Target, a TipAS antibiotic-recognition domain-containing protein (possibly a single domain of it): MSTEERQFTPEEEEYIRGCWDRTITKLVELFDGKTATDDPRALDTLAEHHGWIMEYWPIDFDMYIELGRFYVAFPEPYARFEAFRTGLADYVAEIVEAYARERRPQ

Starting nanobody: EVQLVESGGGLVQPGGSLRLSCAASGYISSLFLMGWYRQAPGKGREFVAAIFRTGSTYYADSVKGRFTISRDNSKNTVYLQMNSLRAEDTAVYYCAAADVSSTELQYWGQGTQVTVSS

Co-folded model of the target and the binder:
């Protein structure tokens, strides 16, 4: 089996795309509903997303938190959130920090 | 549109060392994480090491203390220094990168063979 052909299957690609779509949809709904950034629904949204990406790319809690911080620190990913809603990137940044405080495994 | 190219694999004796390189090109500004996975014949893909754009590093327990991941941002290149190699390290090593703005894990290199002869 050629290592050059190690790619996601069409089913894996569709599942991964669906995970992102579901996560973004929930974040926009929370934002539009003015849900507090430390609300369990907001934190569960990140936990669910982390659980889904672990199936394909194992990253631990600290790696996942750094992922979230990257999204709000770098211009390109920041702009992608802002394209959904003005202020969404900063809203998600607050959720990431609340998640880091309240959901760290021990 | 990101391309990852691995190099540095080869045949080495147990206890030896190799350094793998992974050069990234294309639209790399949204990559936040680069790392290494490996796959031995007939086995599943196993996480080896990862490095964030911030410089933070993570390792599988099986390689801690023996492998070191590093990054040269000026060349968009990630390295894996592998010391104290063992037969169980024999595998194809793949560079991987994540752009999480649309798909969590999209980019894989072609792989480079590492063989530790026992």
């Amino acid at each position: 089996m050629s290592t050059e052909e190690r790619q996601f299957t069409p089913e894996e690609e569709e599942y991964i795309r669906g995970c992102w779509d579901r996560t973004i949809t929930k974040l926009v709904e929370l934002f539009d509903g003015k849900t507090a950034t430390d609300d369990p629904r907001a934190l569960d949204t990140l936990a669910e997303h982390h659980g889904w990406i672990m199936e394909y790319w194992p990253i631990d809690f600290d790696m996942y938190i750094e992922l979230g911080r990257f999204y709000v620190a770098f211009p390109e990913p920041y702009a992608r959130f802002e394209a959904f809603r003005t202020g969404l990137a900063d809203y998600v940044a607050e959720i990431v920090e609340a998640y880091a405080r309240e959901r760290r495994p021990q | 549109e990101v391309q990852l190219v691995e190099s540095g694999g080869g045949l080495v004796q147990p206890g030896g060392s190799l350094r793998l390189s992974c050069a990234a090109s294309g639209y790399i500004s949204s990559l936040f994480l680069m790392g290494w996975y490996r796959q031995a014949p007939g086995k599943g893909r196993e996480f080896v090491a990862a490095i964030f754009r911030t410089g933070s590093t993570y390792y599988a327990d099986s390689v801690k203390g023996r492998f070191t991941i590093s990054r040269d941002n000026s060349k968009n290149t990630v390295y894996l220094q592998m010391n104290s190699l063992r037969a169980e390290d024999t595998a194809v090593y793949y560079c991987a990168a994540a752009d999480v703005s649309s798909t969590e894990l999209q980019y894989w290199g072609q792989g480079t063979q590492v063989t530790v002869s026992s």

The site is mostly helical, taking in target residues from Ile16 to Trp20 and His49 to Phe81, along with a loop near the N-terminus. Numbering is sequential along each chain, with no antibody scheme applied. All structures and outcomes here come from prediction, and none from experiment. The starting nanobody, which has no reliable pose, is the first baseline.

Round 1 makes S102V in CDR3. Its predicted effect on binding is neutral. Neither version settles on the target, so no contacts can be compared, and the baseline stands.

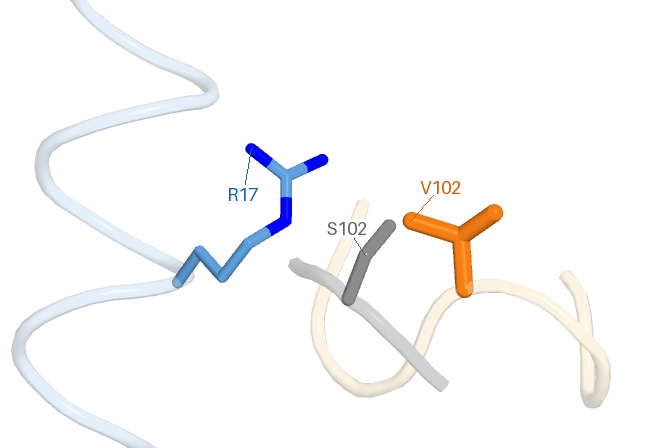
S102V near target Arg17, with the old binder laid onto the new pose, the old side chain gray, the new one orange and target residues blue. Here and below, any dashes link polar atoms that lie close in one sampled model; the text goes by what most predictions agree on, which may be fewer bonds.

Round 2 combines S29Y and L33Q in CDR1 with E104P in CDR3. Binding probably persists unchanged. The pose is still undefined, which says little about any of these positions, and none of the substitutions is kept.

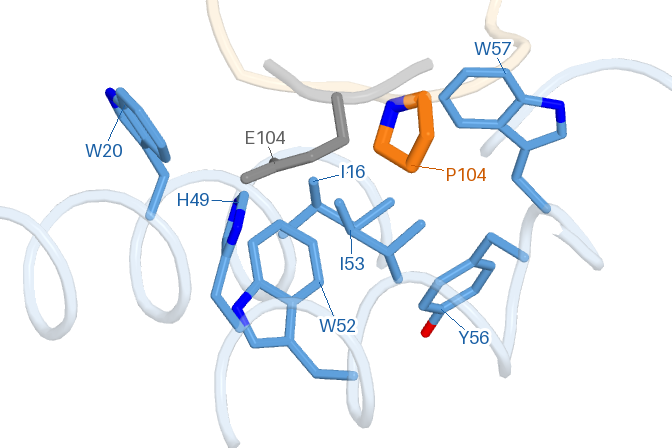
E104P with target Ile16, Trp20, His49, Trp52, Ile53, Tyr56 and Trp57.

Round 3 brings R53W and S56R in CDR2 and T103S in CDR3. The modelled variant engages the target more strongly than the baseline. A pose emerges, with binder Trp53 against target Arg69, Phe70, Ala73 and Phe74. Binder Arg56 skims target Asp60, Asp62 and Met63, while Ser103 meets target Arg17. An indole plausibly suits the aromatic patch, and arginine the nearby acids, but this round cannot divide the credit. All three carry forward.

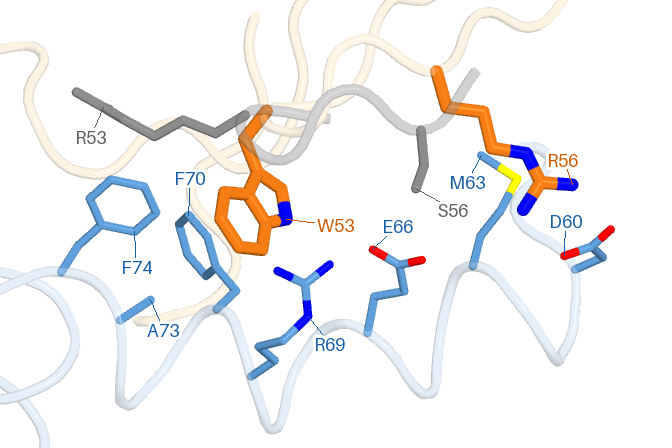
R53W and S56R with target Asp60, Met63, Glu66, Arg69, Phe70, Ala73 and Phe74.

Round 4 is F52S in CDR2, which in silico should raise affinity. Binder Phe52 lies against target Ile59 and Met63. Serine keeps the Met63 contact and adds a hydrogen bond to target Glu66. Binder Thr54 also bonds to Glu66, and binder Phe32 and Leu33 reach Met63. The smaller side chain seems to let its neighbors close in. Ser52 joins the baseline.

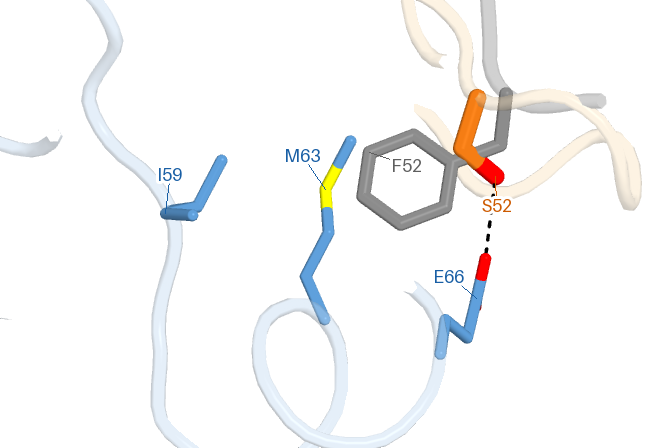
F52S with target Ile59, Met63 and Glu66.

Round 5 tries the reversion W53R. The computed effect on binding is a reduction. Binder Trp53 covers target Phe70, Ala73 and Phe74 and hydrogen-bonds to the backbone of Glu66, whereas with arginine the pose becomes uncertain. This isolates the tryptophan's value, and suggests that a flexible, charged chain cannot replace a broad ring here. Trp53 stays.

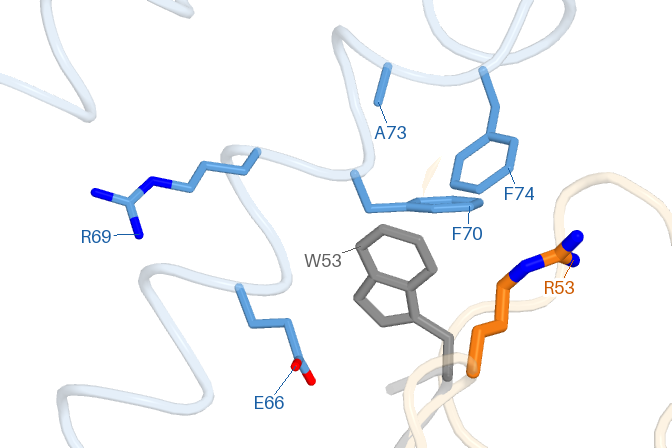
W53R with target Glu66, Arg69, Phe70, Ala73 and Phe74.

Round 6 combines S29F, R56N and S101K, one in each CDR. Binding probably deteriorates sharply, and no dependable pose remains. In the baseline, binder Ser29 grazes target Phe70 and Phe74, Arg56 forms a salt bridge with target Asp60, and Ser101 sits against target Pro77 with a backbone hydrogen bond to Arg80. Asparagine cannot form that bridge, and lysine may be repelled by Arg80, but the causes cannot be separated. All three are dropped.

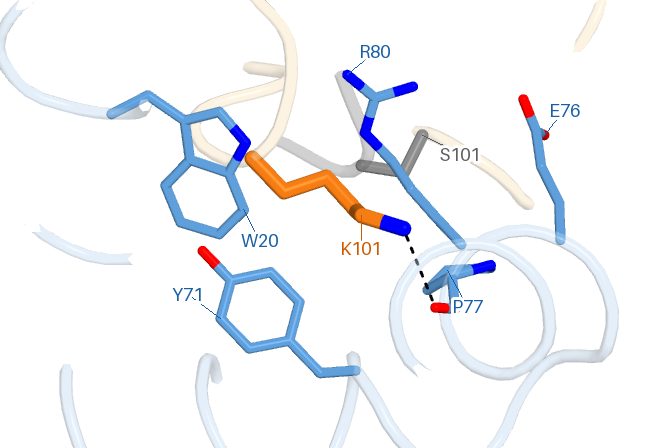
S101K with target Trp20, Tyr71, Glu76, Pro77 and Arg80.

Round 7 makes L33D in CDR1. The variant is predicted to engage the target far less strongly than the baseline. Binder Leu33 rests on target Trp57 and Met63, and with aspartate the model can no longer place the nanobody. Burying a carboxylate against these nonpolar groups is likely to be costly. Leucine is retained.

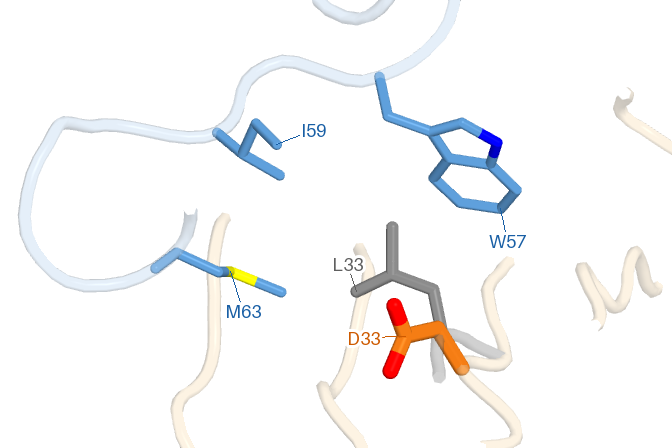
L33D laid onto the earlier design's pose, with target Trp57, Ile59 and Met63.

Round 8 tests L33R, which in silico should lower affinity steeply. The pose that sets leucine against target Trp57 and Met63 is again lost. Since both signs of charge fare badly, the likely need is for a nonpolar side chain. The baseline holds.

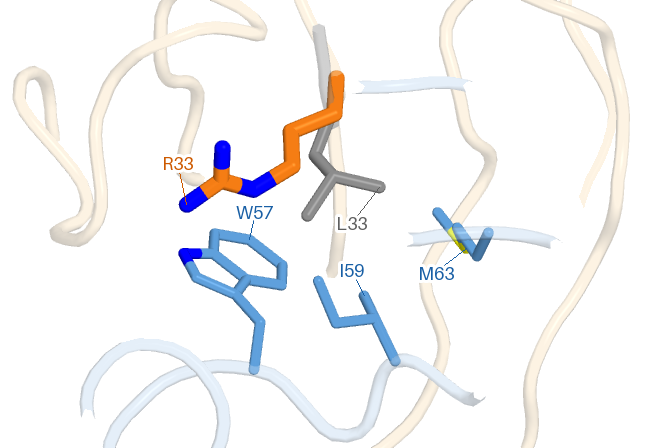
L33R laid onto the earlier design's pose, with target Trp57, Ile59 and Met63.

Round 9 introduces G35W at the end of CDR1. The predicted effect is neutral. Glycine only brushes target Trp57, while tryptophan meets Gln7, Trp57 and Pro58, and the pose shifts. Binder Phe32 gains target Ile59, and Leu33 and Ala50 gain Pro58. However, binder Tyr37 loses its hydrogen bond to the target Tyr56 backbone and its contact with Trp57, and Ser101 leaves Pro77. Gains and losses appear to cancel, and Gly35 stays.

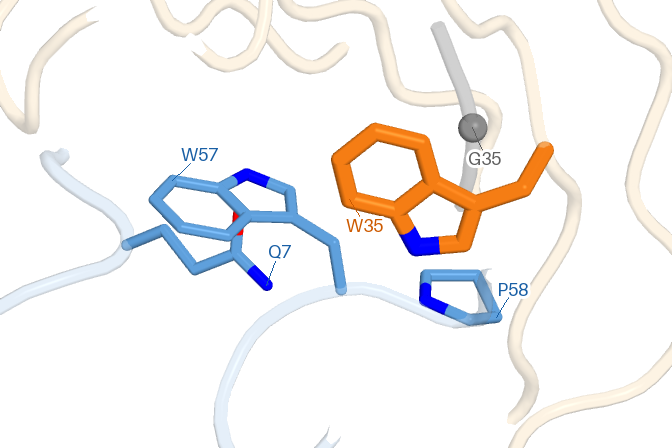
G35W with target Gln7, Trp57 and Pro58.

Round 10 is F32Y in CDR1. Binding probably weakens. Binder Phe32 nestles among target Met63, Glu66, Leu67 and Phe70, but tyrosine holds no stable contact. Binder Ser101 also loses target Pro77, although Arg56 gains Asp62. The added hydroxyl presumably finds too little room, or no partner, in this largely hydrophobic spot. Phenylalanine is kept.

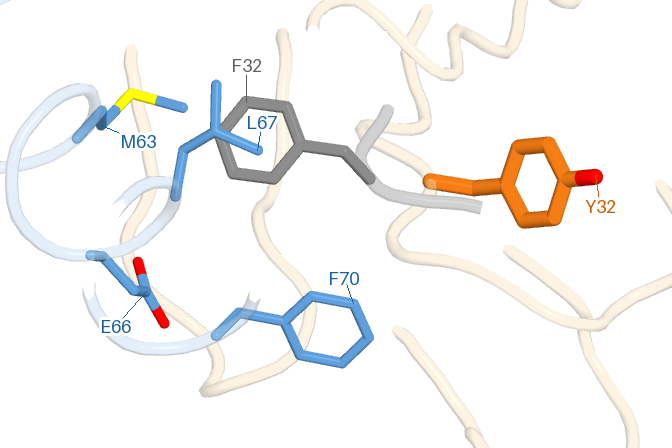
F32Y with target Met63, Glu66, Leu67 and Phe70.

Round 11 makes S30L in CDR1. The modelled variant engages the target much more strongly than the baseline. Serine hardly reaches target Phe70, whereas leucine lies against Phe74, probably extending the hydrophobic cover that binder Trp53 provides. The binder's Ser29 backbone now hydrogen-bonds to target Glu76, Arg56 gains Asp62, and Leu105 gains Ile53. These gains seem to outweigh the contacts lost by binder Phe32 with Met63, Trp53 with Ala73, and Arg56 with Glu66. Leu30 enters the baseline.

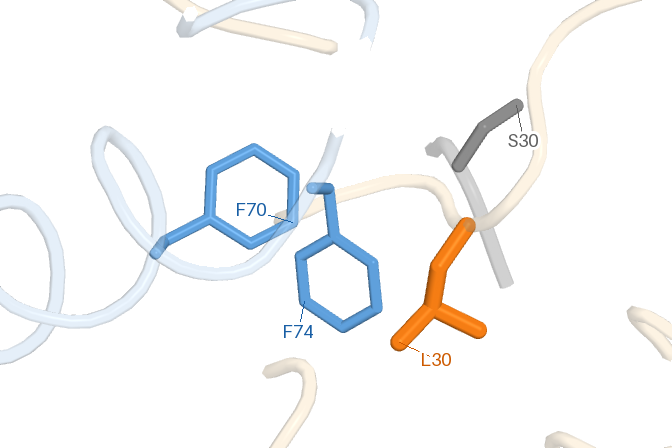
S30L with target Phe70 and Phe74.

Round 12 combines Y27M and L33M in CDR1 with R56K in CDR2. In silico, the set should lower affinity. Binder position 27 stays in marginal contact with target Glu76, and Met33 keeps leucine's partners, Trp57, Ile59 and Met63. Binder Arg56 forms salt bridges with target Asp60 and Asp62, but lysine merely skims Asp62, Met63 and Glu66. Elsewhere, binder Val100 gains target Tyr71 and Leu105 loses Ile53. The lost bridges are a plausible cause, though R56K is not tested alone. None is kept.

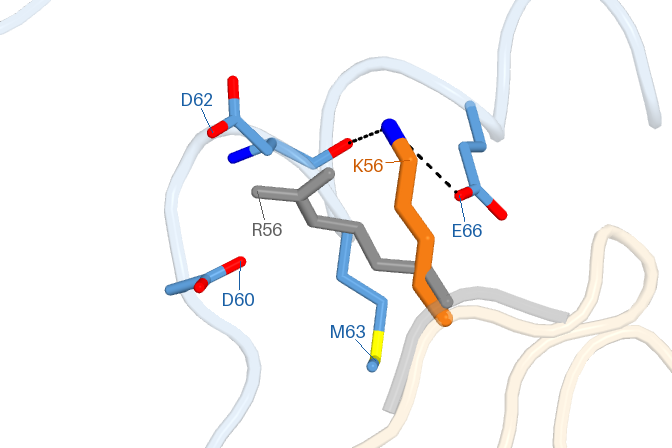
R56K with target Asp60, Asp62, Met63 and Glu66.

Round 13 tries L105Y in CDR3. The computed effect on binding is a reduction. Binder Leu105 fits among target Ile16, Trp52, Ile53, Tyr56 and Trp57, and its backbone hydrogen-bonds to Trp57. Tyrosine retains only Ile16. Binder Ser103 also loses target Trp20, and Ser29 trades its backbone bond to Glu76 for simple contact. The pocket appears to suit a branched aliphatic group better than a long, polar-tipped ring. Leu105 remains.

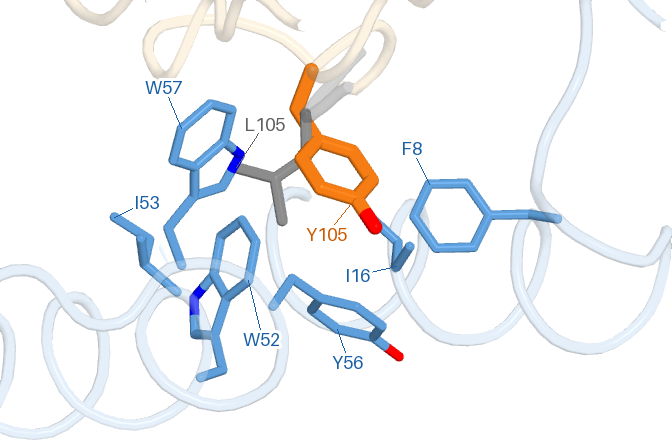
L105Y with target Phe8, Ile16, Trp52, Ile53, Tyr56 and Trp57.

Round 14 makes S29D in CDR1. Binding probably stays much the same. Binder Ser29 hydrogen-bonds to target Glu76 through both backbone and side chain, while aspartate bonds to the Glu76 backbone and touches Phe74. This looks like an even exchange, and the baseline keeps serine.

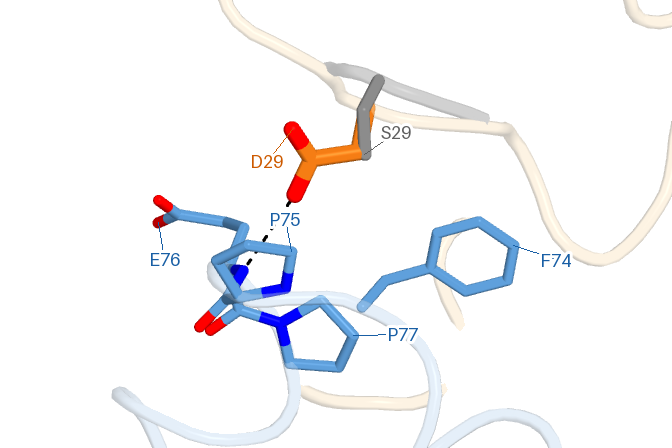
S29D with target Phe74, Pro75, Glu76 and Pro77.

Round 15 joins G35P in CDR1 with S101H and L105N in CDR3. The variant is predicted to engage the target far less strongly, and it has no settled pose. In the baseline, binder Gly35 grazes target Trp57, Ser101 touches Tyr71 and Pro77 and hydrogen-bonds to Arg80, and Leu105 fills its pocket. Proline could distort the strand, histidine could crowd its neighbors, and asparagine brings polarity to a hydrophobic site. No single culprit can be assigned, and all are discarded.

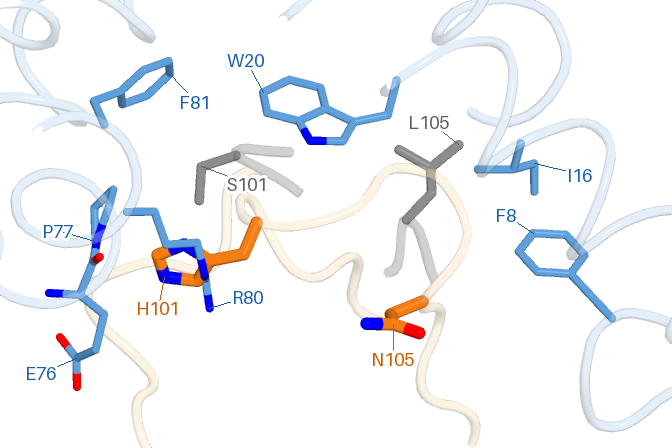
S101H and L105N laid onto the earlier design's pose, with target Phe8, Ile16, Trp20, Glu76, Pro77, Arg80 and Phe81.

Round 16 is A50V in CDR2, which in silico should raise affinity. Alanine contacts target Trp57, and valine reaches Met63 as well. Its extra methyl groups probably fill space on the nonpolar surface shared with binder Leu33. Val50 is carried forward.

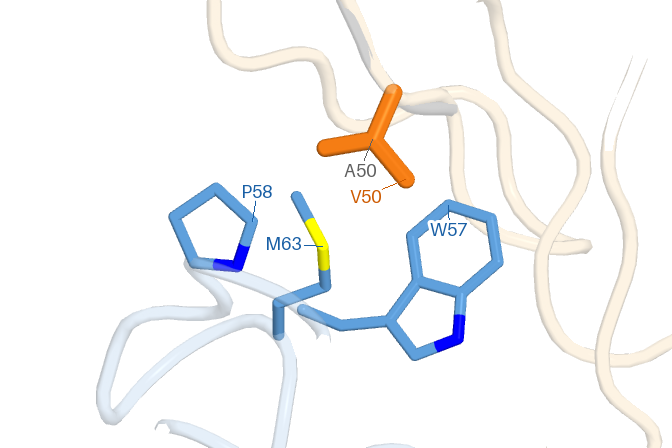
A50V with target Trp57, Pro58 and Met63.

The best design overall carries S30L, A50V, F52S, R53W, S56R and T103S. It has a confidently modelled interface and is predicted to bind far better than the start.

Final nanobody: EVQLVESGGGLVQPGGSLRLSCAASGYISLLFLMGWYRQAPGKGREFVAVISWTGRTYYADSVKGRFTISRDNSKNTVYLQMNSLRAEDTAVYYCAAADVSSSELQYWGQGTQVTVSS

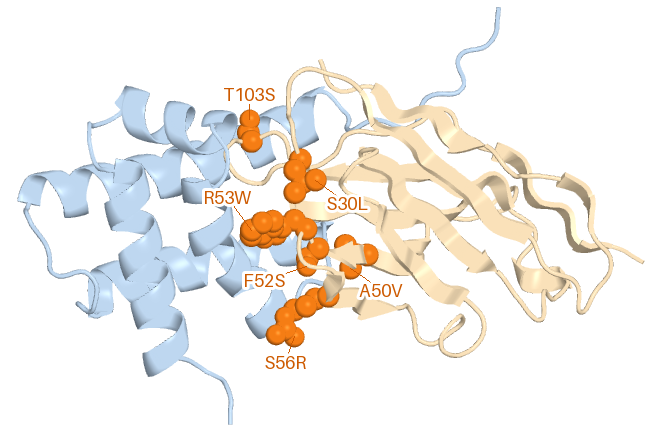
The whole final complex, with the target pale blue, the binder pale orange and side chains that differ from the start as orange spheres.

The predictions favor a binder that covers the target's hydrophobic patches with closely fitting side chains. Around target Leu67, Phe70 and Phe74, that means phenylalanine at binder position 32, tryptophan at 53 and leucine at 30. Target Trp57 and Met63 suit aliphatic residues such as binder Leu33 and Val50, and the pocket lined by target Ile16, Trp52 and Tyr56 suits leucine at 105.

Polar contacts complete the modelled interface. A small hydroxyl side chain at binder position 52 joins Thr54 in bonding to target Glu66. Binder Arg56 faces the target's acidic stretch, bridging to Glu66 in the final model, and binder Asp99 and Ser101 hold target Arg80. The support for these residues, Ser52 aside, comes from contacts or combined substitutions only.

The predictions argue against charge at binder position 33, tyrosine at 32 or 105, arginine at 53 and phenylalanine at 52. Aspartate at 29 and tryptophan at 35 are tolerated, but bring no expected gain.